User: The target is a bacterial putative pterin-4-alpha-carbinolamine dehydratase: MNPLSRSSCEACSAGSKALSAEQCTALLQQLPGWQLSSTDGMAQLSKTYLFSNFSQALAFSNQVGSISEAQNHHPQLVTEWGKVTVRWWTHALAGLHRNDFIMAARTDDLAQHAEGLKSS
The starting nanobody is: EVKLVESGGGLVQPGGSLRLSCAASGSTSPFLYMGWYRQTPGKQRDLVADIIIFGQTKYGDSVKGRFTISRDNTKNTVYLQMNSLKPEDTAVYYCYGETRIFELYWGQGTQVTVSS

Folding the sequences together gives this model.
């Protein structure tokens, strides 16, 4: 069963609490290759995807952008030649929400369809 | 109301071909994903193939090289060309579509039977 990749985001409204470290660790088990990181005290999910060239990396970034706009929840995207780094977090919570884990799983789904993705 | 309607199933001999179609109505924009799952008695639904709105495809291992998925975004329709059919391909084939807001829709299923 793959519940994150088949889950819908909760109504993307304020009012939820940031997940605990234990909750994040448990959810991370469903997200191979994603790492917990911290920037300016805010917990984030981060993964780097490798591609054969810049054009394919940029196309992947735009596909992630498309679902981000539809969900009104936006990641940091760093696109380089042959590489995209994706970071998810909920700024209003200064940390992570279940929606961030759902979006990470959906990012992996897009990658599994992407042209030029290199094996890790 | 969004509806998915499959067509094209039926009985075919081993080695034969079928083309499944699935048209979506009631949606004002194309789905992010469209595709097909299949289910045999006593088993869970397995991915056959899907295609993202951007054109990229994913296939289940057992059908790769034999089946081809395509979509027409202007008609919100997905097609599955099934070649070199085997008795193991006998199943109910379900169309699915998923929107950019992750709303998931299923068709009613169409029977494909591969038998002499």
């Amino acid at each position: 069963m793959n519940p994150l990749s088949r889950s819908s985001c909760e109504a993307c409204s304020a009012g939820s609490k940031a997940l605990s470290a234990e909750q994040c660790t448990a959810l991370l088990q469903q997200l191979p290759g994603w790492q917990l990181s911290s920037t300016d005290g805010m917990a984030q999910l981060s993964k780097t995807y490798l591609f054969s060239n810049f054009s394919q990396a940029l196309a992947f970034s735009n596909q992630v952008g498309s679902i981000s706009e539809a969900q009104n929840h936006h990641p940091q995207l760093v696109t380089e030649w042959g590489k995209v780094t994706v970071r998810w977090w909920t700024h209003a919570l200064a940390g992570l929400h279940r929606n961030d884990f759902i979006m990470a799983a959906r990012t992996d789904d897009l990658a599994q369809h992407a042209e030029g993705l290199k094996s890790s | 109301e969004v509806k998915l309607v499959e067509s094209g199933g039926g009985l075919v001999q081993p080695g034969g071909s079928l083309r499944l179609s699935c048209a979506a109505s009631g949606s004002t924009s194309p789905f992010l994903y469209m595709g097909w799952y299949r289910q045999t008695p006593g088993k869970q639904r397995d991915l056959v193939a899907d295609i993202i709105i951007f054109g990229q495809t994913k296939y289940g291992d057992s059908v790769k090289g034999r089946f081809t998925i395509s979509r027409d975004n202007t008609k919100n329709t997905v097609y599955l060309q099934m070649n070199s059919l085997k008795p193991e391909d006998t199943a109910v084939y379900y169309c699915y579509g998923e929107t950019r807001i992750f709303e998931l829709y299923w068709g009613q299923g169409t029977q494909v039977t591969v038998s002499s």
How does it sit?

Reply: It lies across a mostly helical surface. Numbering each chain sequentially, binder Y33, D50, I52, Q56 and K58 gather around target H113, while L32 rests on target I67 and F54 on target Q63. In CDR3, E98 forms a salt bridge with target R106, and R100, I101 and F102 cover a patch including target A70 and Q71. Framework Y37 hydrogen-bonds to target R6. All structures and binding effects here are model predictions, so experiments might disagree.

User: Is predicted binding better after Y33F, or not?

Reply: Not. It's far worse. Y33 lies against target H113, and with phenylalanine the nanobody has no reliable placement. Only the hydroxyl is removed, so it presumably matters, although no hydrogen bond to the target explains why.

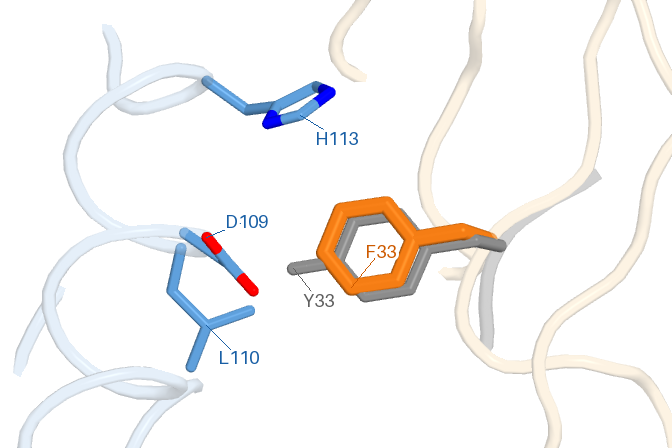
Y33F near target D109, L110 and H113, with the old side chain gray, the new one orange and target residues blue. Throughout, dashed lines are the polar contacts of just the one model drawn; the text goes by what most predictions agree on, which may be fewer bonds.

User: Does D50Y raise, lower or preserve predicted binding?

Reply: It lowers it sharply. D50 hydrogen-bonds to target H113, whereas the tyrosine variant finds no convincing fit. A bulky ring is probably a poor substitute for a compact carboxylate beside that histidine.

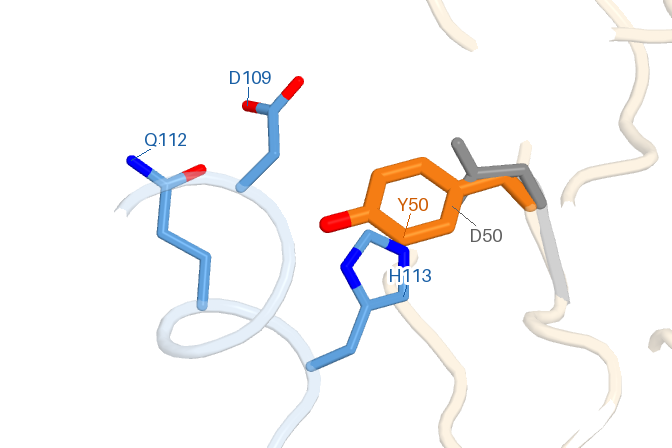
D50Y laid onto the earlier pose, with target D109, Q112 and H113.

User: Rank Q56N against the starting design: which is predicted to bind more strongly?

Reply: The variant appears stronger and becomes the working design. Q56 only rests on target H113. N56 keeps that contact and adds hydrogen bonds to target Q63 and the H113 backbone, suggesting that the shorter side chain positions its amide better.

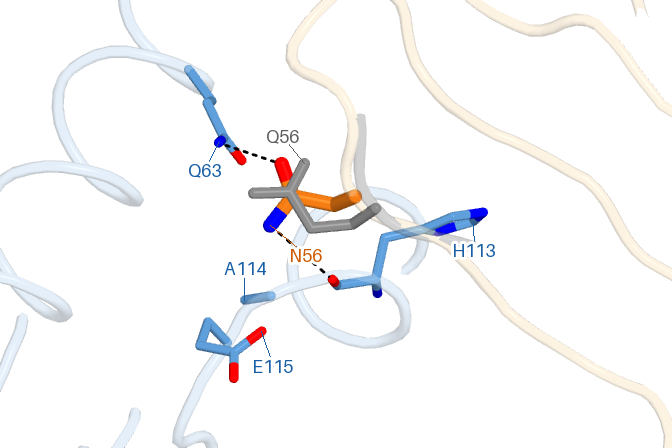
Q56N with target Q63, H113, A114 and E115.

User: Does F54V/R100K improve predicted binding?

Reply: No, it's about unchanged, so the working design stays. V54 touches target Q63 but not S66, which F54 now also reaches. K100 retains arginine's hydrogen bond to target S66 and its backbone bond to Q71, but leaves A70. Binder L32 loses target I67, and N56 its bond to target Q63. These losses don't explain the even result.

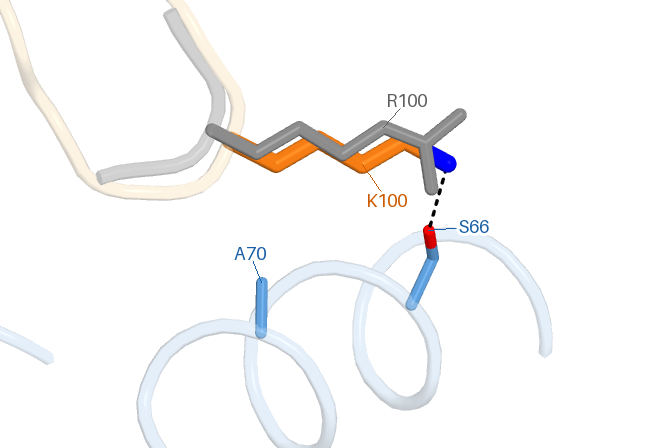
R100K with target S66 and A70.

User: What does L104Y do to predicted binding?

Reply: It lowers it. L104 in CDR3 has no persistent target contact, while tyrosine touches target R6 and hydrogen-bonds to R106 and the S5 backbone. The contacts don't account for the decline, a reminder that extra hydrogen bonds need not help.

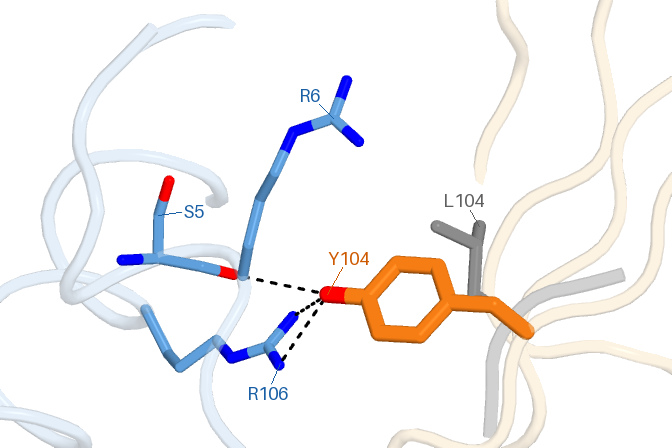
L104Y with target S5, R6 and R106.

User: With N56 in place, how does Y33F rank against the working design?

Reply: The working design is predicted to bind far more strongly. This time F33 stays against target H113, as tyrosine does, while binder I101 gains a backbone bond to target Q71 and F102 reaches target I67. Those gains leave the drop unexplained, but both backgrounds point to the hydroxyl.

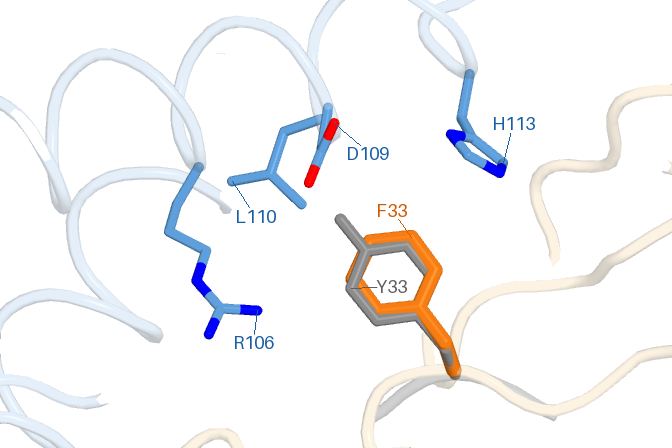
Y33F with target R106, D109, L110 and H113.

User: Is predicted binding better after R100H/L104W?

Reply: No, it's much worse. H100 keeps the contact with target A70 and the backbone bond to Q71, but loses arginine's bond to S66. W104 merely grazes target R6 and R106, where leucine makes no lasting contact. Either mutation could be responsible.

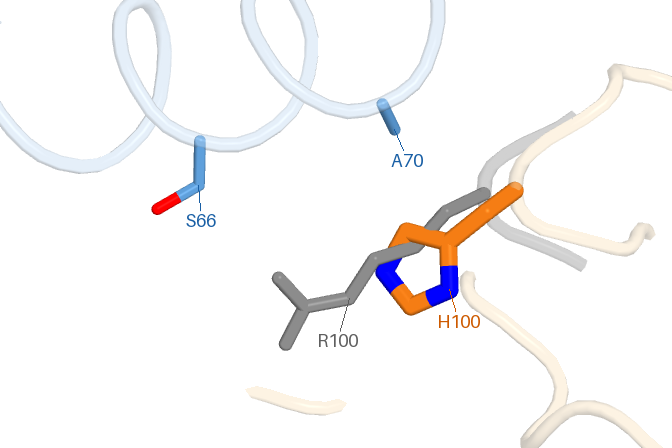
R100H with target S66 and A70.

User: Does F102I raise, lower or preserve predicted binding?

Reply: It lowers it greatly. F102 nestles among target S8, Q71, M103 and R106, and its backbone bonds to S8. Isoleucine keeps only R106 of these, shifting toward target R6 and S7. The pocket seems to need a broad, flat ring more than greasiness alone.

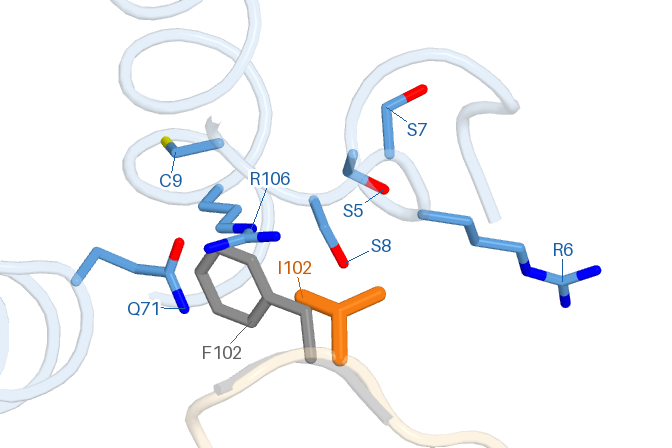
F102I with target S5, R6, S7, S8, C9, Q71 and R106.

User: Which ranks higher, K58E or the working design?

Reply: The working design, by a wide predicted margin. K58 hydrogen-bonds to target Q112 and lies along Q112 and H113. With glutamate, no dependable pose emerges, plausibly because a long, positive hydrogen-bond donor becomes a shorter, negative acceptor.

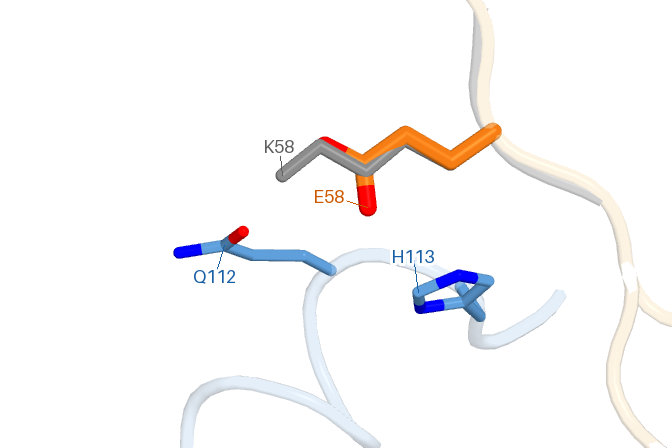
K58E laid onto the earlier pose, with target Q112 and H113.

User: Is binding expected to be better after R100M, or not?

Reply: Better, yes, and M100 joins the working design. Methionine gives up arginine's hydrogen bond to target S66 but lies across S66, I67 and A70, keeping the backbone bond to Q71. A long, flexible, nonpolar chain likely suits this partly hydrophobic helix face.

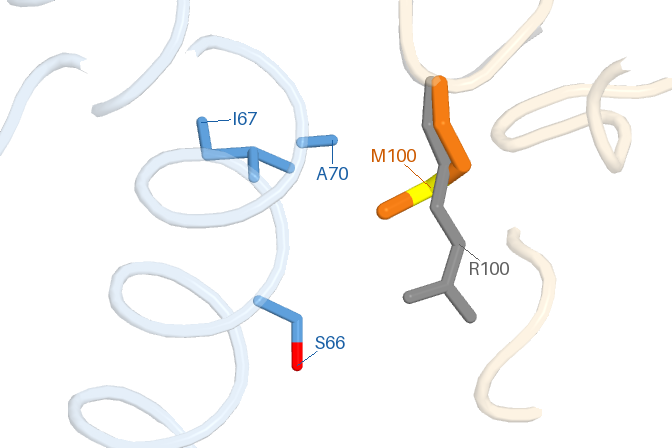
R100M with target S66, I67 and A70.

User: How does I52T/F54W affect predicted binding?

Reply: It raises it, and both mutations carry forward. T52 touches target H113 as isoleucine does, and W54 covers target Q63 and S66 like phenylalanine. Binder N56 loses its bond to the target H113 backbone. The larger ring may cover the helix better, but the contacts don't explain the gain, and neither mutation can take the credit alone.

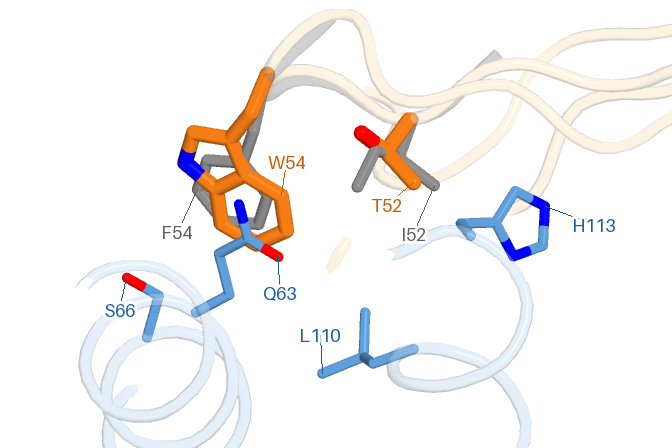
I52T/F54W with target Q63, S66, L110 and H113.

User: Rank N56H/F102M against the working design.

Reply: The working design is modelled as far stronger. H56 preserves asparagine's bond to target Q63 and contact with H113. M102 touches target C9, Q71 and R106, but loses phenylalanine's hold on S8 and M103, while binder Y37 picks up target M1. Given F102I, the missing ring is the likelier cause, though the pair leaves that uncertain.

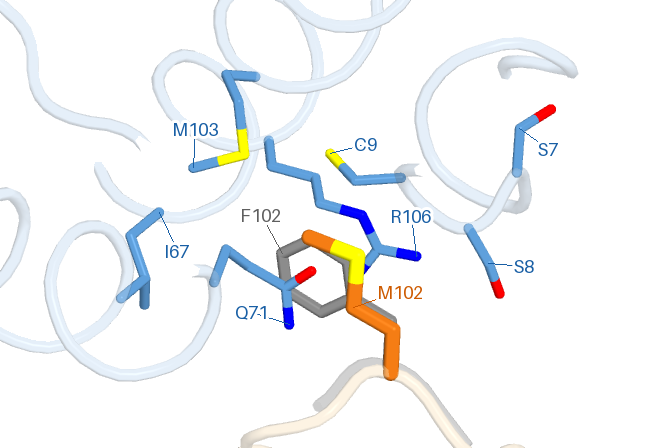
F102M with target S7, S8, C9, I67, Q71, M103 and R106.

User: Does Y33N/N56K give better predicted binding?

Reply: No, far worse, with no credible pose. Y33 and N56 both touch target H113, and N56 also bonds to target Q63. Removing the ring and substituting a long, charged chain for the short amide may each disturb that arrangement.

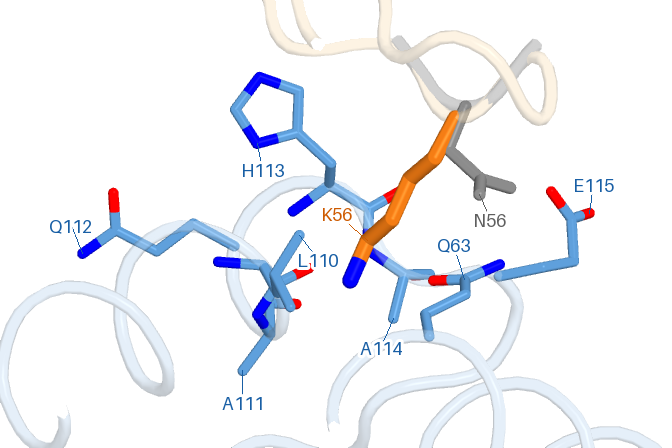
N56K laid onto the earlier pose, with target Q63 and L110 through E115.

User: Does L32P/D50S raise, lower or preserve predicted binding?

Reply: It lowers it steeply, and the placement becomes uncertain. In the working design, L32 rests on target I67 and D50 bonds to target H113. Proline could distort CDR1, and serine lacks aspartate's charge and reach, but their effects can't be separated.

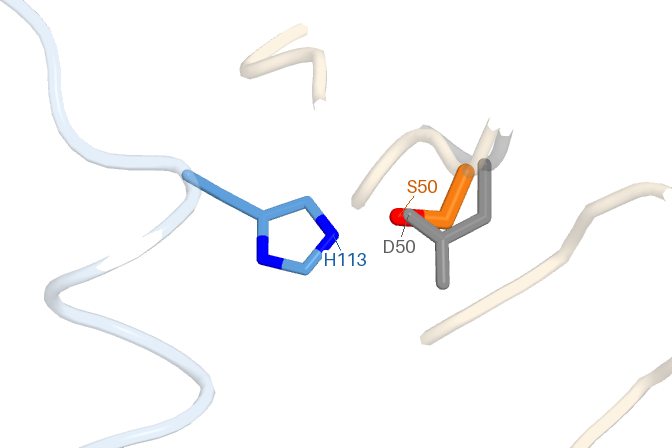
D50S laid onto the earlier pose, with target H113.

User: Which is predicted to bind more strongly, E98D or the working design?

Reply: Neither; they look equivalent, and E98 stays. The shorter acid swaps the salt bridge from target R106 to R6. Binder L32, Y33 and I101 gain target L110, D109 and Q71 respectively, while binder K58 stops resting on target Q112 and M100 slips off target S66 and I67. Either arginine appears to be a workable partner.

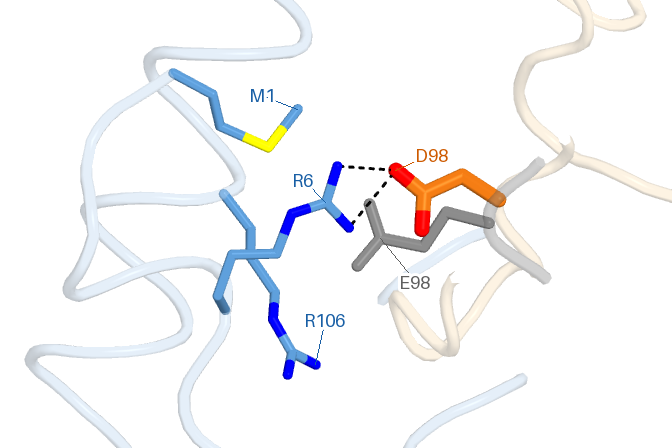
E98D with target M1, R6 and R106.

User: Is predicted binding better after L32F/T52S, or not?

Reply: Not. It's much worse. F32 adds target L110 to leucine's contact with I67, but S52 loses threonine's steady touch on target H113. Binder M100 also leaves target I67, and F102 loses its backbone bond to target S8. The new ring may displace CDR3, or the missing methyl may matter.

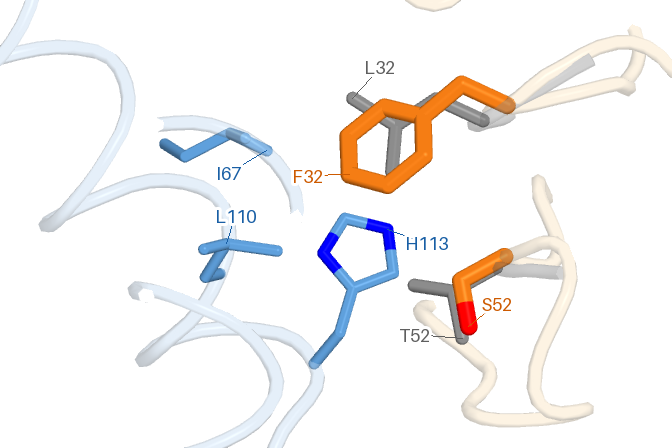
L32F/T52S with target I67, L110 and H113.

User: What is the predicted effect of F102Q?

Reply: It lowers binding. Glutamine hydrogen-bonds to target Q71 and the S5 and S7 backbones and still touches R106, but loses phenylalanine's contacts with S8 and M103. Polar bonds apparently don't make up for the ring's fit.

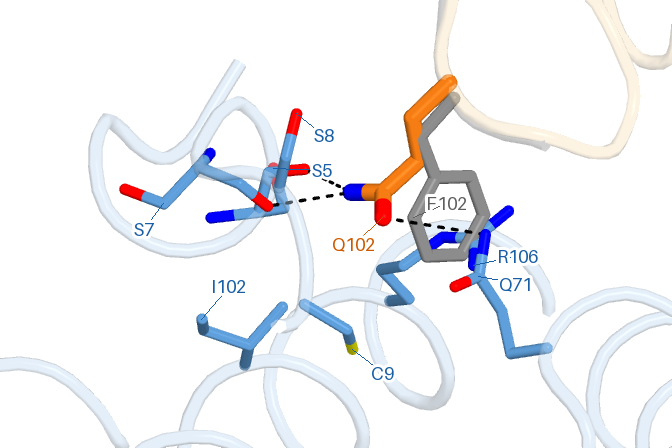
F102Q with target S5, S7, S8, C9, Q71, I102 and R106.

User: How does K58N/M100S rank against the working design?

Reply: The working design is predicted to be much stronger, and the variant has no trustworthy pose. Both mutations shorten side chains, probably sacrificing K58's reach to target Q112 and M100's cover of target S66, I67 and A70. Their shares are unknown.

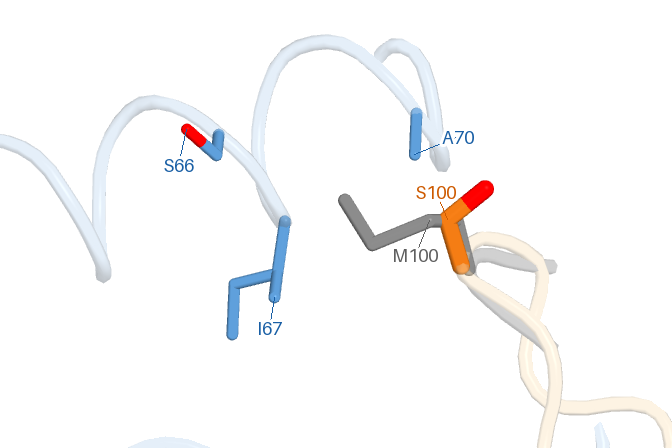
M100S with target S66, I67 and A70.

User: Which design comes out best overall?

Reply: The one carrying I52T/F54W/Q56N/R100M. It has a confidently modelled interface and is predicted to bind far better than the start.
Its sequence is: EVKLVESGGGLVQPGGSLRLSCAASGSTSPFLYMGWYRQTPGKQRDLVADITIWGNTKYGDSVKGRFTISRDNTKNTVYLQMNSLKPEDTAVYYCYGETMIFELYWGQGTQVTVSS

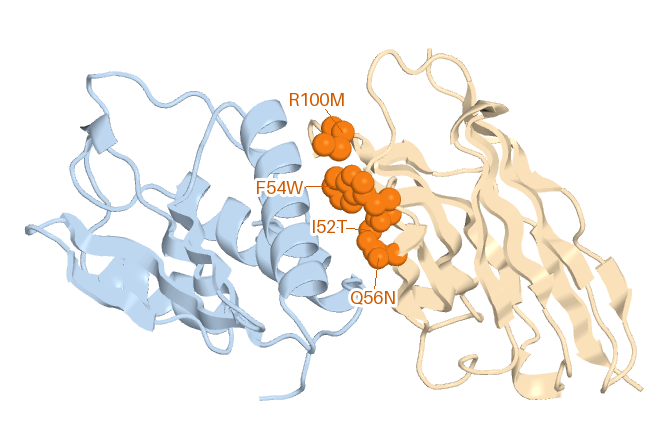
The final complex, with the target pale blue, the binder pale orange and side chains that differ from the start as orange spheres.

User: What does this target want from a binder?

Reply: Around target H113 and Q112, the predictions favor tyrosine at binder position 33, a compact acid at 50, a long, positive lysine at 58, and a short amide at 56 that also reaches target Q63. Threonine at 52 and tryptophan at 54 are favored as a pair.

Along target S66, I67 and A70, they favor flexible, nonpolar methionine at binder 100, with leucine retained at 32. Phenylalanine at 102 suits the pocket formed by target S8, Q71, M103 and R106, and either acid at 98 can pair with a target arginine.

The predictions argue against removing the hydroxyl at binder 33, placing a bulky ring at 50, reversing the charge at 58, trading the ring at 102 for an aliphatic or polar chain, or putting tyrosine at 104 despite its added contacts.